Client: The target is a MazG nucleotide pyrophosphohydrolase domain-containing protein from Clostridiaceae: MGIKDLVKDAHNNAKNHGFWEDWERIEQLENMAINISKDGEKQVKIDKCNAIATRLMLIVSEVSEALEGIRKDNIDNFKEELADIVIRVADLAGGLDINLEKQIKNKMDKNKYRPYKHGKTF

The starting nanobody, numbered sequentially like the target, is: DVQLVESGGGLVQPGGSLRLSCAASGRTSSIYRMGWFRQAPGKEREFIGAIYWNSGYTYYALSEKGRFTISRDNSKNTLYLQMNSLRPEDTAVYYCAAAVNILGTDRPWAYWGQGTLVTVSS

Predicted complex (target, then binder):
């Protein structure tokens, strides 16, 4: 499975189960809001930021579950939580119309030329 | 800066079809979404539908009944609106617009074309 397919599949599944209804409502208001006030435009941006922050925190919750898997010596659960982290990142990228594969390739190319440990102890 | 130029408007009989085009130029790599709007005489501008530029996913105003189809050609940086089964009520100036950032500026639809007139006359 390639990264583009992962992004598409993860987001389609989340959307089909209603996890993007908040985002869809915000964008419908934005599209209808050609005559909206500057305060309304600002509120749309705030609502989008909050929707993204919520999804970032759900990714963090999966990271926390992965940590608990290691703490409890439950390696099968740890492996499952790693998959959940990746699936949630892919879903977020799909929902925001981000070409995640391109972003990863660009970042990996940049990382080839970084200094040893970024000039840090770790 | 993005420049948008619509074309394809004109006079058409009820039940007929038209395809509108919107050519984008300038800093087109920044485009997040493109959309179609229209403004009938004496009415406010209304949203028809939009396309996410990276994925090609389309969505339409809730009032839209499936007579209109949005598509794009990335190689030509061109947005299309296929209008079928046209009615006199579809008479309006049709505008394309571009959104250039997910969170962007305080203006969700930052760039607009000049509009193209569609007249549906019985």
């Amino acid at each position: 499975m390639g990264i583009k397919d992962l992004v598409k599949d993860a987001h389609n599944n989340a959307k089909n189960h209603g996890f993007w209804e908040d985002w869809e409502r915000i964008e419908q208001l934005e599209n209808m809001a050609i005559n909206i006030s500057k305060d309304g435009e600002k509120q749309v941006k705030i609502d989008k930021c909050n929707a993204i922050a919520t999804r970032l925190m759900l990714i963090v919750s999966e990271v926390s579950e992965a940590l608990e898997g290691i703490r409890k010596d439950n390696i099968d659960n740890f492996k499952e939580e790693l998959a959940d982290i990746v699936i949630r990142v892919a879903d977020l990228a799909g929902g925001l119309d981000i070409n995640l594969e391109k972003q990863i390739k660009n970042k990996m190319d940049k990382n080839k030329y970084r200094p040893y440990k970024h000039g840090k102890t770790f | 800066d993005v420049q948008l130029v619509e074309s394809g408007g004109g006079l058409v009989q009820p039940g007929g079809s038209l395809r509108l085009s919107c050519a984008a130029s300038g800093r087109t790599s920044s485009i997040y979404r493109m959309g179609w709007f229209r403004q009938a005489p004496g009415k406010e501008r209304e949203f028809i539908g939009a396309i996410y530029w990276n994925s090609g996913y389309t969505y339409y105003a809730l009032s839209e009944k499936g007579r209109f189809t949005i598509s794009r050609d990335n190689s030509k940086n061109t947005l299309y609106l296929q209008m079928n089964s046209l009615r006199p009520e579809d008479t309006a100036v049709y505008y394309c617009a571009a959104a250039v950032n997910i969170l962007g500026t305080d203006r969700p639809w930052a760039y607009w074309g000049q509009g193209t007139l569609v007249t549906v006359s019985s």

Consultant: Every complex discussed here is a computed model, and every binding outcome is a prediction rather than a measurement.

Client: What does Arg107Lys do in the binder's CDR3?

Consultant: Arg107 only grazes target Glu41. The mutation is predicted to be tolerated, with no clear gain. Lysine keeps both the positive charge and that marginal contact, so the starting design remains the parent sequence.

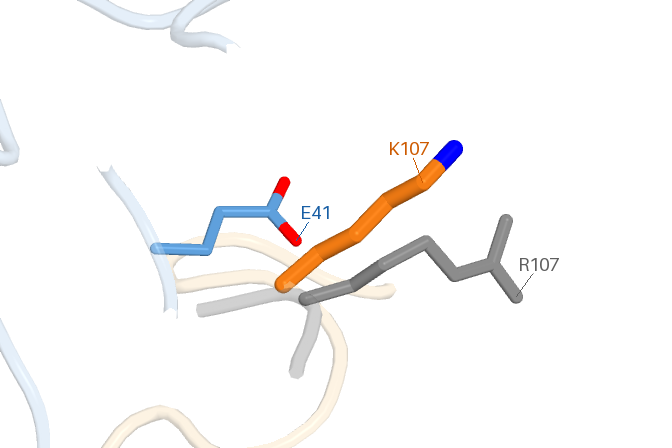
Arg107Lys is shown beside target Glu41, with the old side chain gray, the new one orange and the target's residues blue. In every panel, a dashed line is a polar contact in that particular model; the discussion ignores those that don't recur across predictions.

Client: And Tyr52Lys, in CDR2?

Consultant: Tyr52 hydrogen-bonds to target Glu27 and rests against it and Asp97. This design is predicted to bind better. Lys52 still touches Asp97 and now forms a salt bridge with Glu27, so a positive charge probably suits this acidic patch more than a neutral ring does. Lys52 joins the parent sequence.

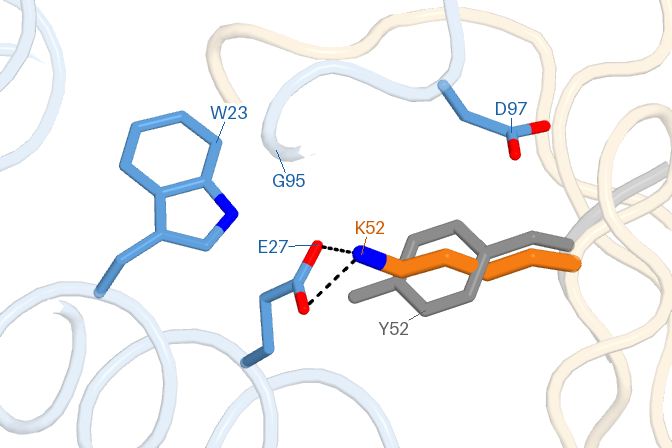
Tyr52Lys is shown with target Trp23, Glu27, Gly95 and Asp97.

Client: How does Thr105Val fare?

Consultant: Thr105, in CDR3, has only glancing contact with target Ile36 and Glu41. Computed binding goes down sharply, and the variant cannot be placed reliably on the target. Valine replaces a hydroxyl with a methyl group, but the contacts do not explain so large a loss. Thr105 stays.

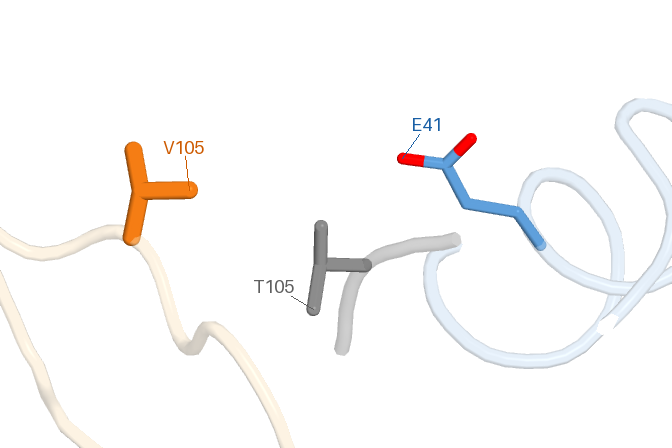
Thr105Val is overlaid on the parent's pose, near target Glu41.

Client: What about Arg33Lys/Asn54Phe?

Consultant: Arg33, in CDR1, forms a salt bridge with target Glu30 and a hydrogen bond to Asn31, and lies near the like-charged Lys48. Asn54, in CDR2, has a backbone hydrogen bond with target Asp97 and touches Asp97 and Asn99. Together the mutations are predicted to be advantageous.

Lys33 pairs with both Glu27 and Glu30 of the target, though it remains near Lys48. Phe54 keeps the asparagine's contacts and also reaches target Ile98, as does binder Ile102. Better charge pairing or added hydrophobic contact could be responsible, and this design cannot separate them. Both mutations are carried forward.

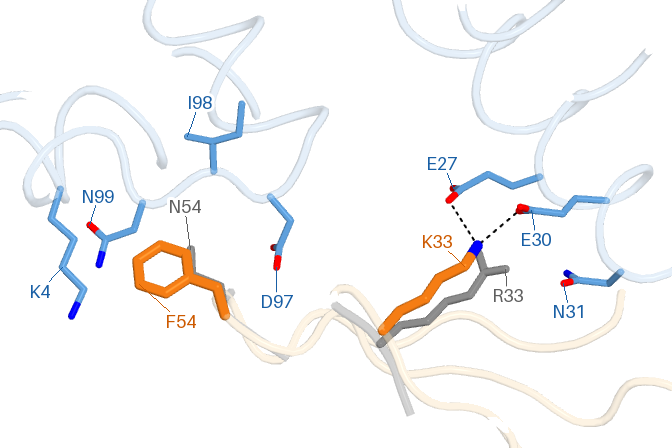
Arg33Lys/Asn54Phe is shown with target Glu27, Glu30, Asn31, Asp97, Ile98 and Asn99.

Client: What happens with Ile102Phe/Leu103Met in CDR3?

Consultant: Ile102 sits against target Trp23, Leu96 and Ile98, with a backbone hydrogen bond to Lys48. Leu103 lies along target Lys45, Lys48 and Cys49. Predicted affinity is essentially unchanged. Phe102 adds target Ile52 to the old contacts, while Met103 gives up Lys45. This surface seems to accept other hydrophobic side chains, at least in this combination. Neither mutation is kept.

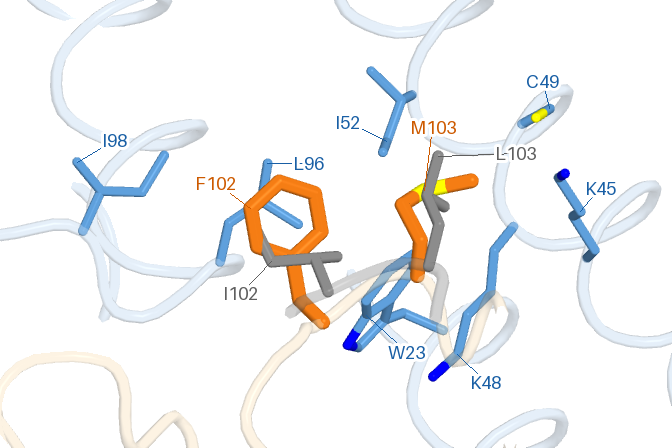
Ile102Phe/Leu103Met is shown among target Trp23, Lys45, Lys48, Cys49, Ile52, Leu96 and Ile98.

Client: And Phe54Ser?

Consultant: Phe54 covers target Asp97, Ile98 and Asn99. Serine is predicted to be very damaging. The backbone hydrogen bond to Asp97 survives, but the packing disappears, and binder Ile102 also loses Ile98. Serine is probably too small to cover this stretch, and the parent sequence keeps Phe54.

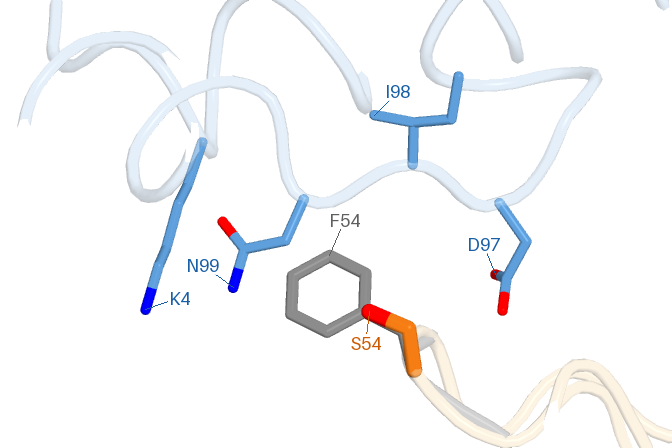
Phe54Ser is shown with target Lys4, Asp97, Ile98 and Asn99.

Client: What comes of Pro108Phe?

Consultant: Pro108, in CDR3, touches target Glu30 and Glu41. The mutation is predicted to stabilize the complex. Phe108 rests against Glu30 alone, and binder Lys33 is no longer close to target Lys48. Reduced repulsion or a change in loop shape might help, but the contacts give no clear explanation. Phe108 enters the parent sequence.

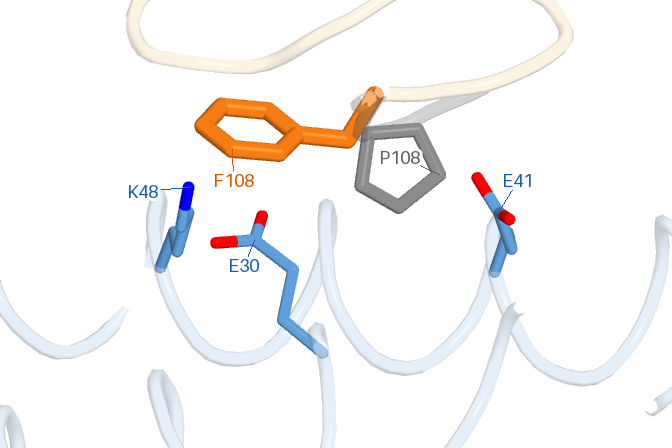
Pro108Phe is shown with target Glu30, Glu41 and Lys48.

Client: How about Leu103Asp?

Consultant: Leu103 lies against target Lys45, Lys48 and Cys49. Predicted affinity is far lower with aspartate, which makes no lasting contact with the target. Although the lysines might seem to invite an acid, their long hydrocarbon stems and the cysteine probably offer a greasy surface instead. Leucine is retained.

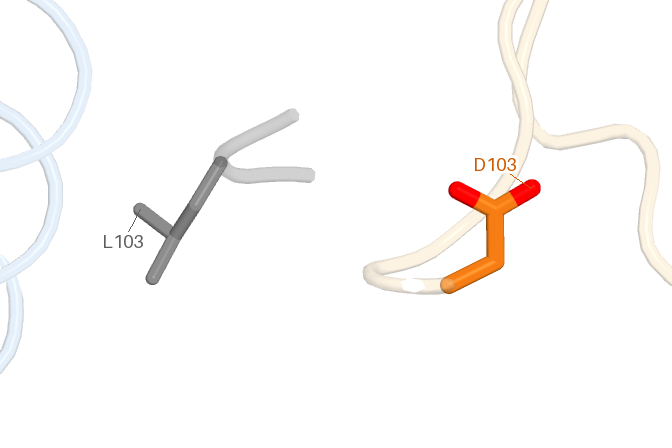
Leu103Asp is shown with the parent binder overlaid on the variant's pose.

Client: What does Phe54Thr do?

Consultant: The parent's ring spans target Asp97, Ile98 and Asn99. With threonine, computed binding goes down. Thr54 holds the backbone hydrogen bond and touches Asp97 and Asn99, but misses Ile98. It preserves more packing than serine, which may be why its penalty is milder. Phe54 stays.

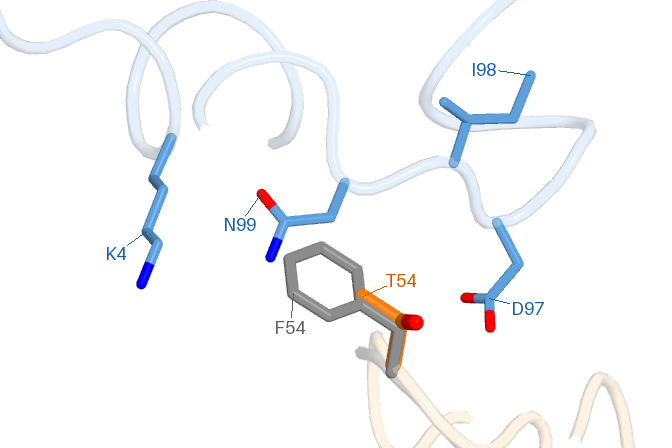
Phe54Thr is shown beside target Lys4, Asp97, Ile98 and Asn99.

Client: And Lys52Pro/Phe108Tyr?

Consultant: Lys52 forms a salt bridge with target Glu27 and touches Asp97, while Phe108 meets target Glu30. The pair is predicted to destabilize the complex severely. Pro52 retains the Asp97 contact without the salt bridge, and Tyr108 still meets Glu30. The missing charge or proline's constraint on CDR2 could be the cause, though the tyrosine may contribute too. Both are discarded.

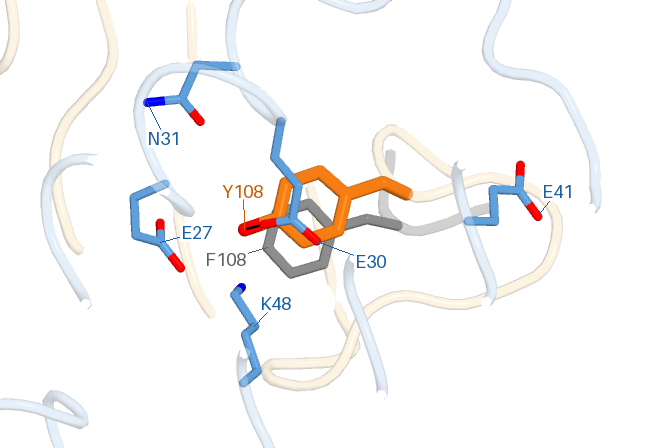
Phe108Tyr is shown with target Glu27, Glu30, Asn31, Glu41 and Lys48.

Client: What about Lys52Ile/Tyr57Thr, both in CDR2?

Consultant: Lys52 again starts out paired with target Glu27 and touching Asp97, and Tyr57 just brushes target Lys15. This design is predicted to bind worse. Ile52 keeps only Asp97, and Thr57 remains marginal. The result fits a preference for positive charge at binder position 52, but the two effects cannot be separated. The parent sequence is unchanged.

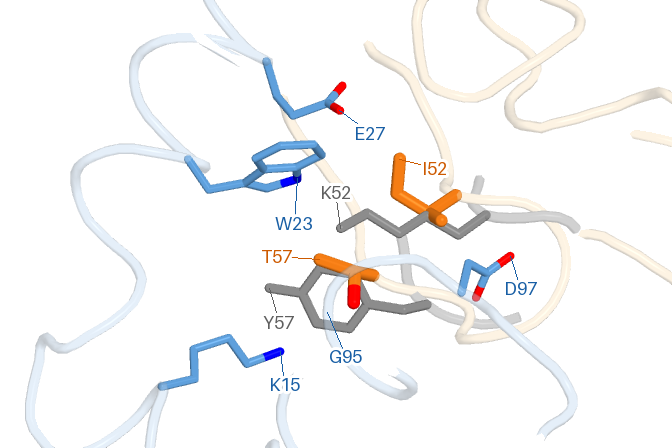
Lys52Ile/Tyr57Thr is shown with target Lys15, Trp23, Glu27, Gly95 and Asp97.

Client: How does Trp109Arg turn out?

Consultant: Trp109, in CDR3, hydrogen-bonds to target Asn31 and leans on Asn31 and Ile34. Computed binding drops steeply. Arg109 finds no stable partner, and neighboring Phe108 loses target Glu30. A flexible, charged side chain apparently cannot replace the broad indole ring against this helix, so Trp109 remains.

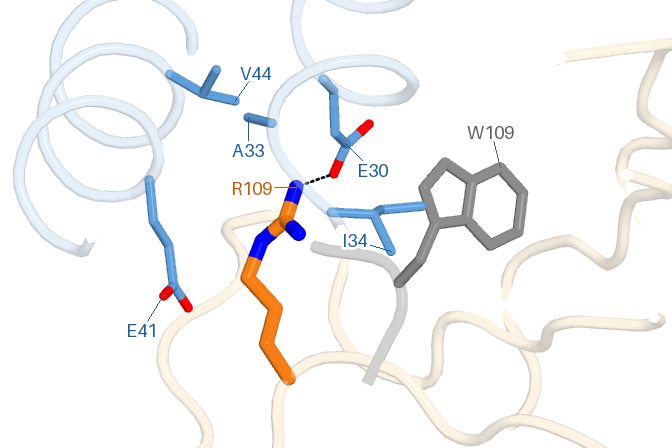
Trp109Arg is shown with the parent overlaid on the variant's pose, near target Glu30, Ala33, Ile34, Glu41 and Val44.

Client: What is the prediction for Leu103Tyr/Gly104Tyr?

Consultant: Leu103 contacts target Lys45, Lys48 and Cys49, and its CDR3 neighbor Gly104 makes a backbone hydrogen bond with Lys45. The combination is predicted to be highly damaging. Tyr103 touches target Cys49 and Ile52 but neither lysine, and Tyr104 has no persistent contact. The bulky rings may not fit, or the loop may need glycine's flexibility. Neither mutation can be blamed alone, and neither is kept.

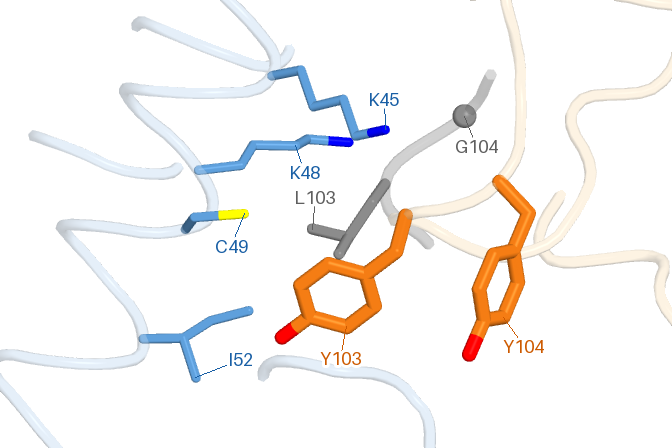
Leu103Tyr/Gly104Tyr is shown with target Lys45, Lys48, Cys49 and Ile52.

Client: And Ser55Asp, in CDR2?

Consultant: Ser55 hydrogen-bonds to target Asp97 through both backbone and side chain. Predicted affinity is lower. Asp55 keeps the backbone bond but trades the hydroxyl's bond for a negative charge beside Asp97, which likely repels it. Serine stays.

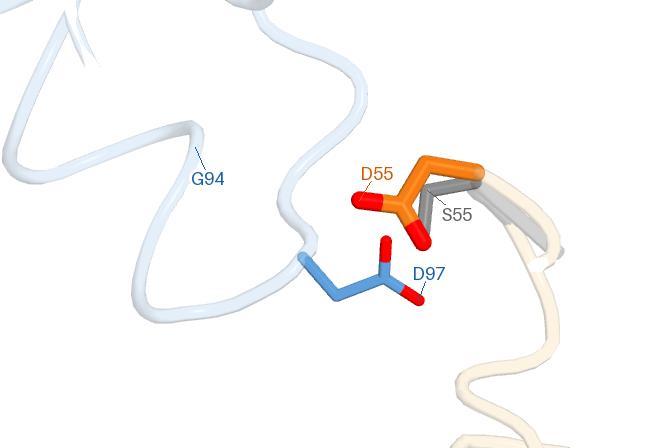
Ser55Asp is shown next to target Gly94 and Asp97.

Client: What happens with Asp106Tyr?

Consultant: In the current parent sequence, Asp106 of CDR3 forms a salt bridge with target Lys38. The mutation is predicted to destabilize the complex. Tyr106 lies against Lys38, and binder Phe108 picks up target Glu41 and Val44, but this packing apparently does not make up for the lost charge pair and some lost framework contacts. Asp106 is retained.

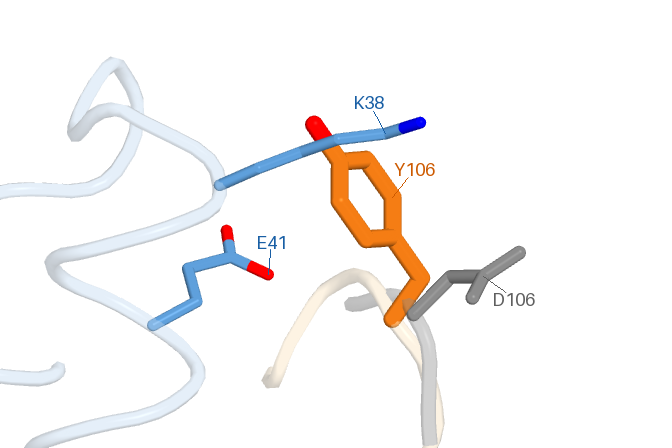
Asp106Tyr is shown with target Lys38 and Glu41.

Client: What about the reversal, Lys33Arg?

Consultant: Lys33 now has its salt bridge with target Glu27 only. Computed binding holds about level, and arginine makes the same bridge. This suggests that Phe54 supplies most of the gain from Arg33Lys/Asn54Phe, although the parent sequence now also contains Phe108. Lys33 stays.

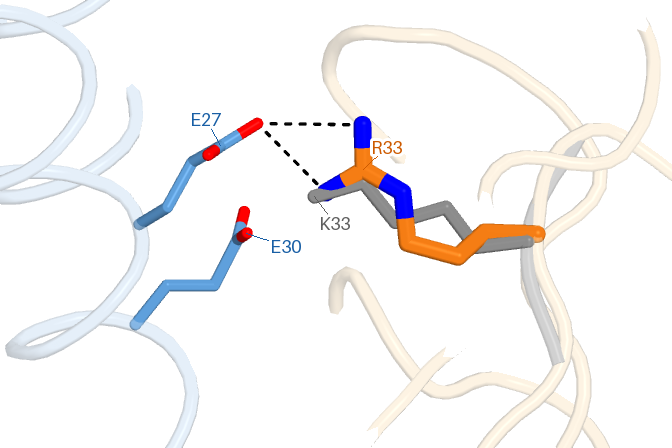
Lys33Arg is shown with target Glu27 and Glu30.

Client: And Lys33His?

Consultant: This replaces the same lysine, paired with target Glu27. Histidine is predicted to be tolerated. It only skims target Glu27 and Asp97, so the salt bridge from binder position 33 seems dispensable, perhaps because Lys52 already engages Glu27. With no gain, the parent sequence stands.

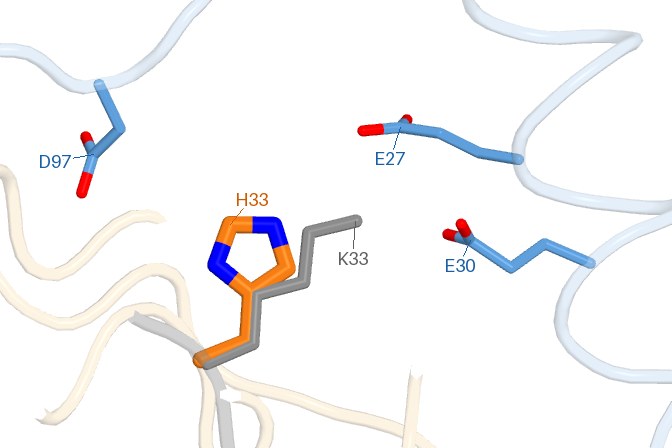
Lys33His is shown with target Glu27, Glu30 and Asp97.

Client: Which design is best overall?

Consultant: Arg33Lys/Tyr52Lys/Asn54Phe/Pro108Phe is predicted to bind far better than the starting nanobody, and its interface is modeled with confidence. Its sequence is: DVQLVESGGGLVQPGGSLRLSCAASGRTSSIYKMGWFRQAPGKEREFIGAIKWFSGYTYYALSEKGRFTISRDNSKNTLYLQMNSLRPEDTAVYYCAAAVNILGTDRFWAYWGQGTLVTVSS

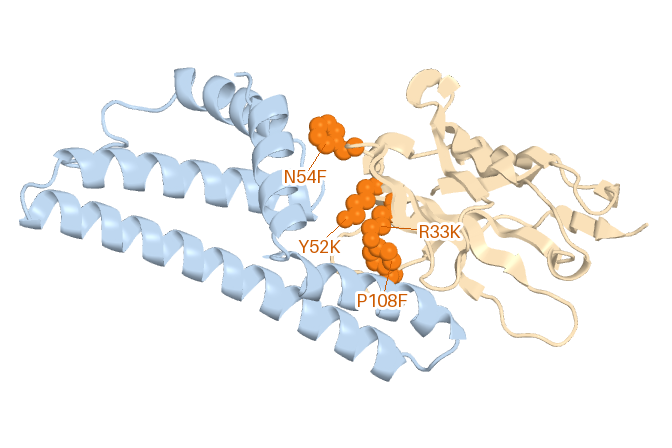
The whole final complex is shown with the target pale blue, the binder pale orange and the side chains that differ from the start as orange spheres.

Client: So what does this target want from a binder?

Consultant: In CDR2, the predictions favor lysine at binder position 52 to pair with target Glu27, a large hydrophobic ring at 54 to cover Asp97 through Asn99, and serine's hydroxyl at 55 to bond with Asp97.

In CDR3, they favor hydrophobic side chains at 102 and 103, against target Trp23, Leu96, Cys49 and the nearby lysines. They also favor an acid at 106 for target Lys38, phenylalanine over proline at 108, and tryptophan at 109 against target Asn31 and Ile34. Framework residues such as Phe37, Phe47 and Trp112 meet that same helix in the model, though no mutation tests them. Binder position 33 accepts lysine, arginine or histidine, and 107 accepts lysine in the starting design.

The predictions argue against small polar residues at 54, aspartate at 55 or 103, valine at 105, tyrosine at 106 and arginine at 109. On evidence from paired mutations only, they also discourage proline or isoleucine at 52 and tyrosines at 103 and 104.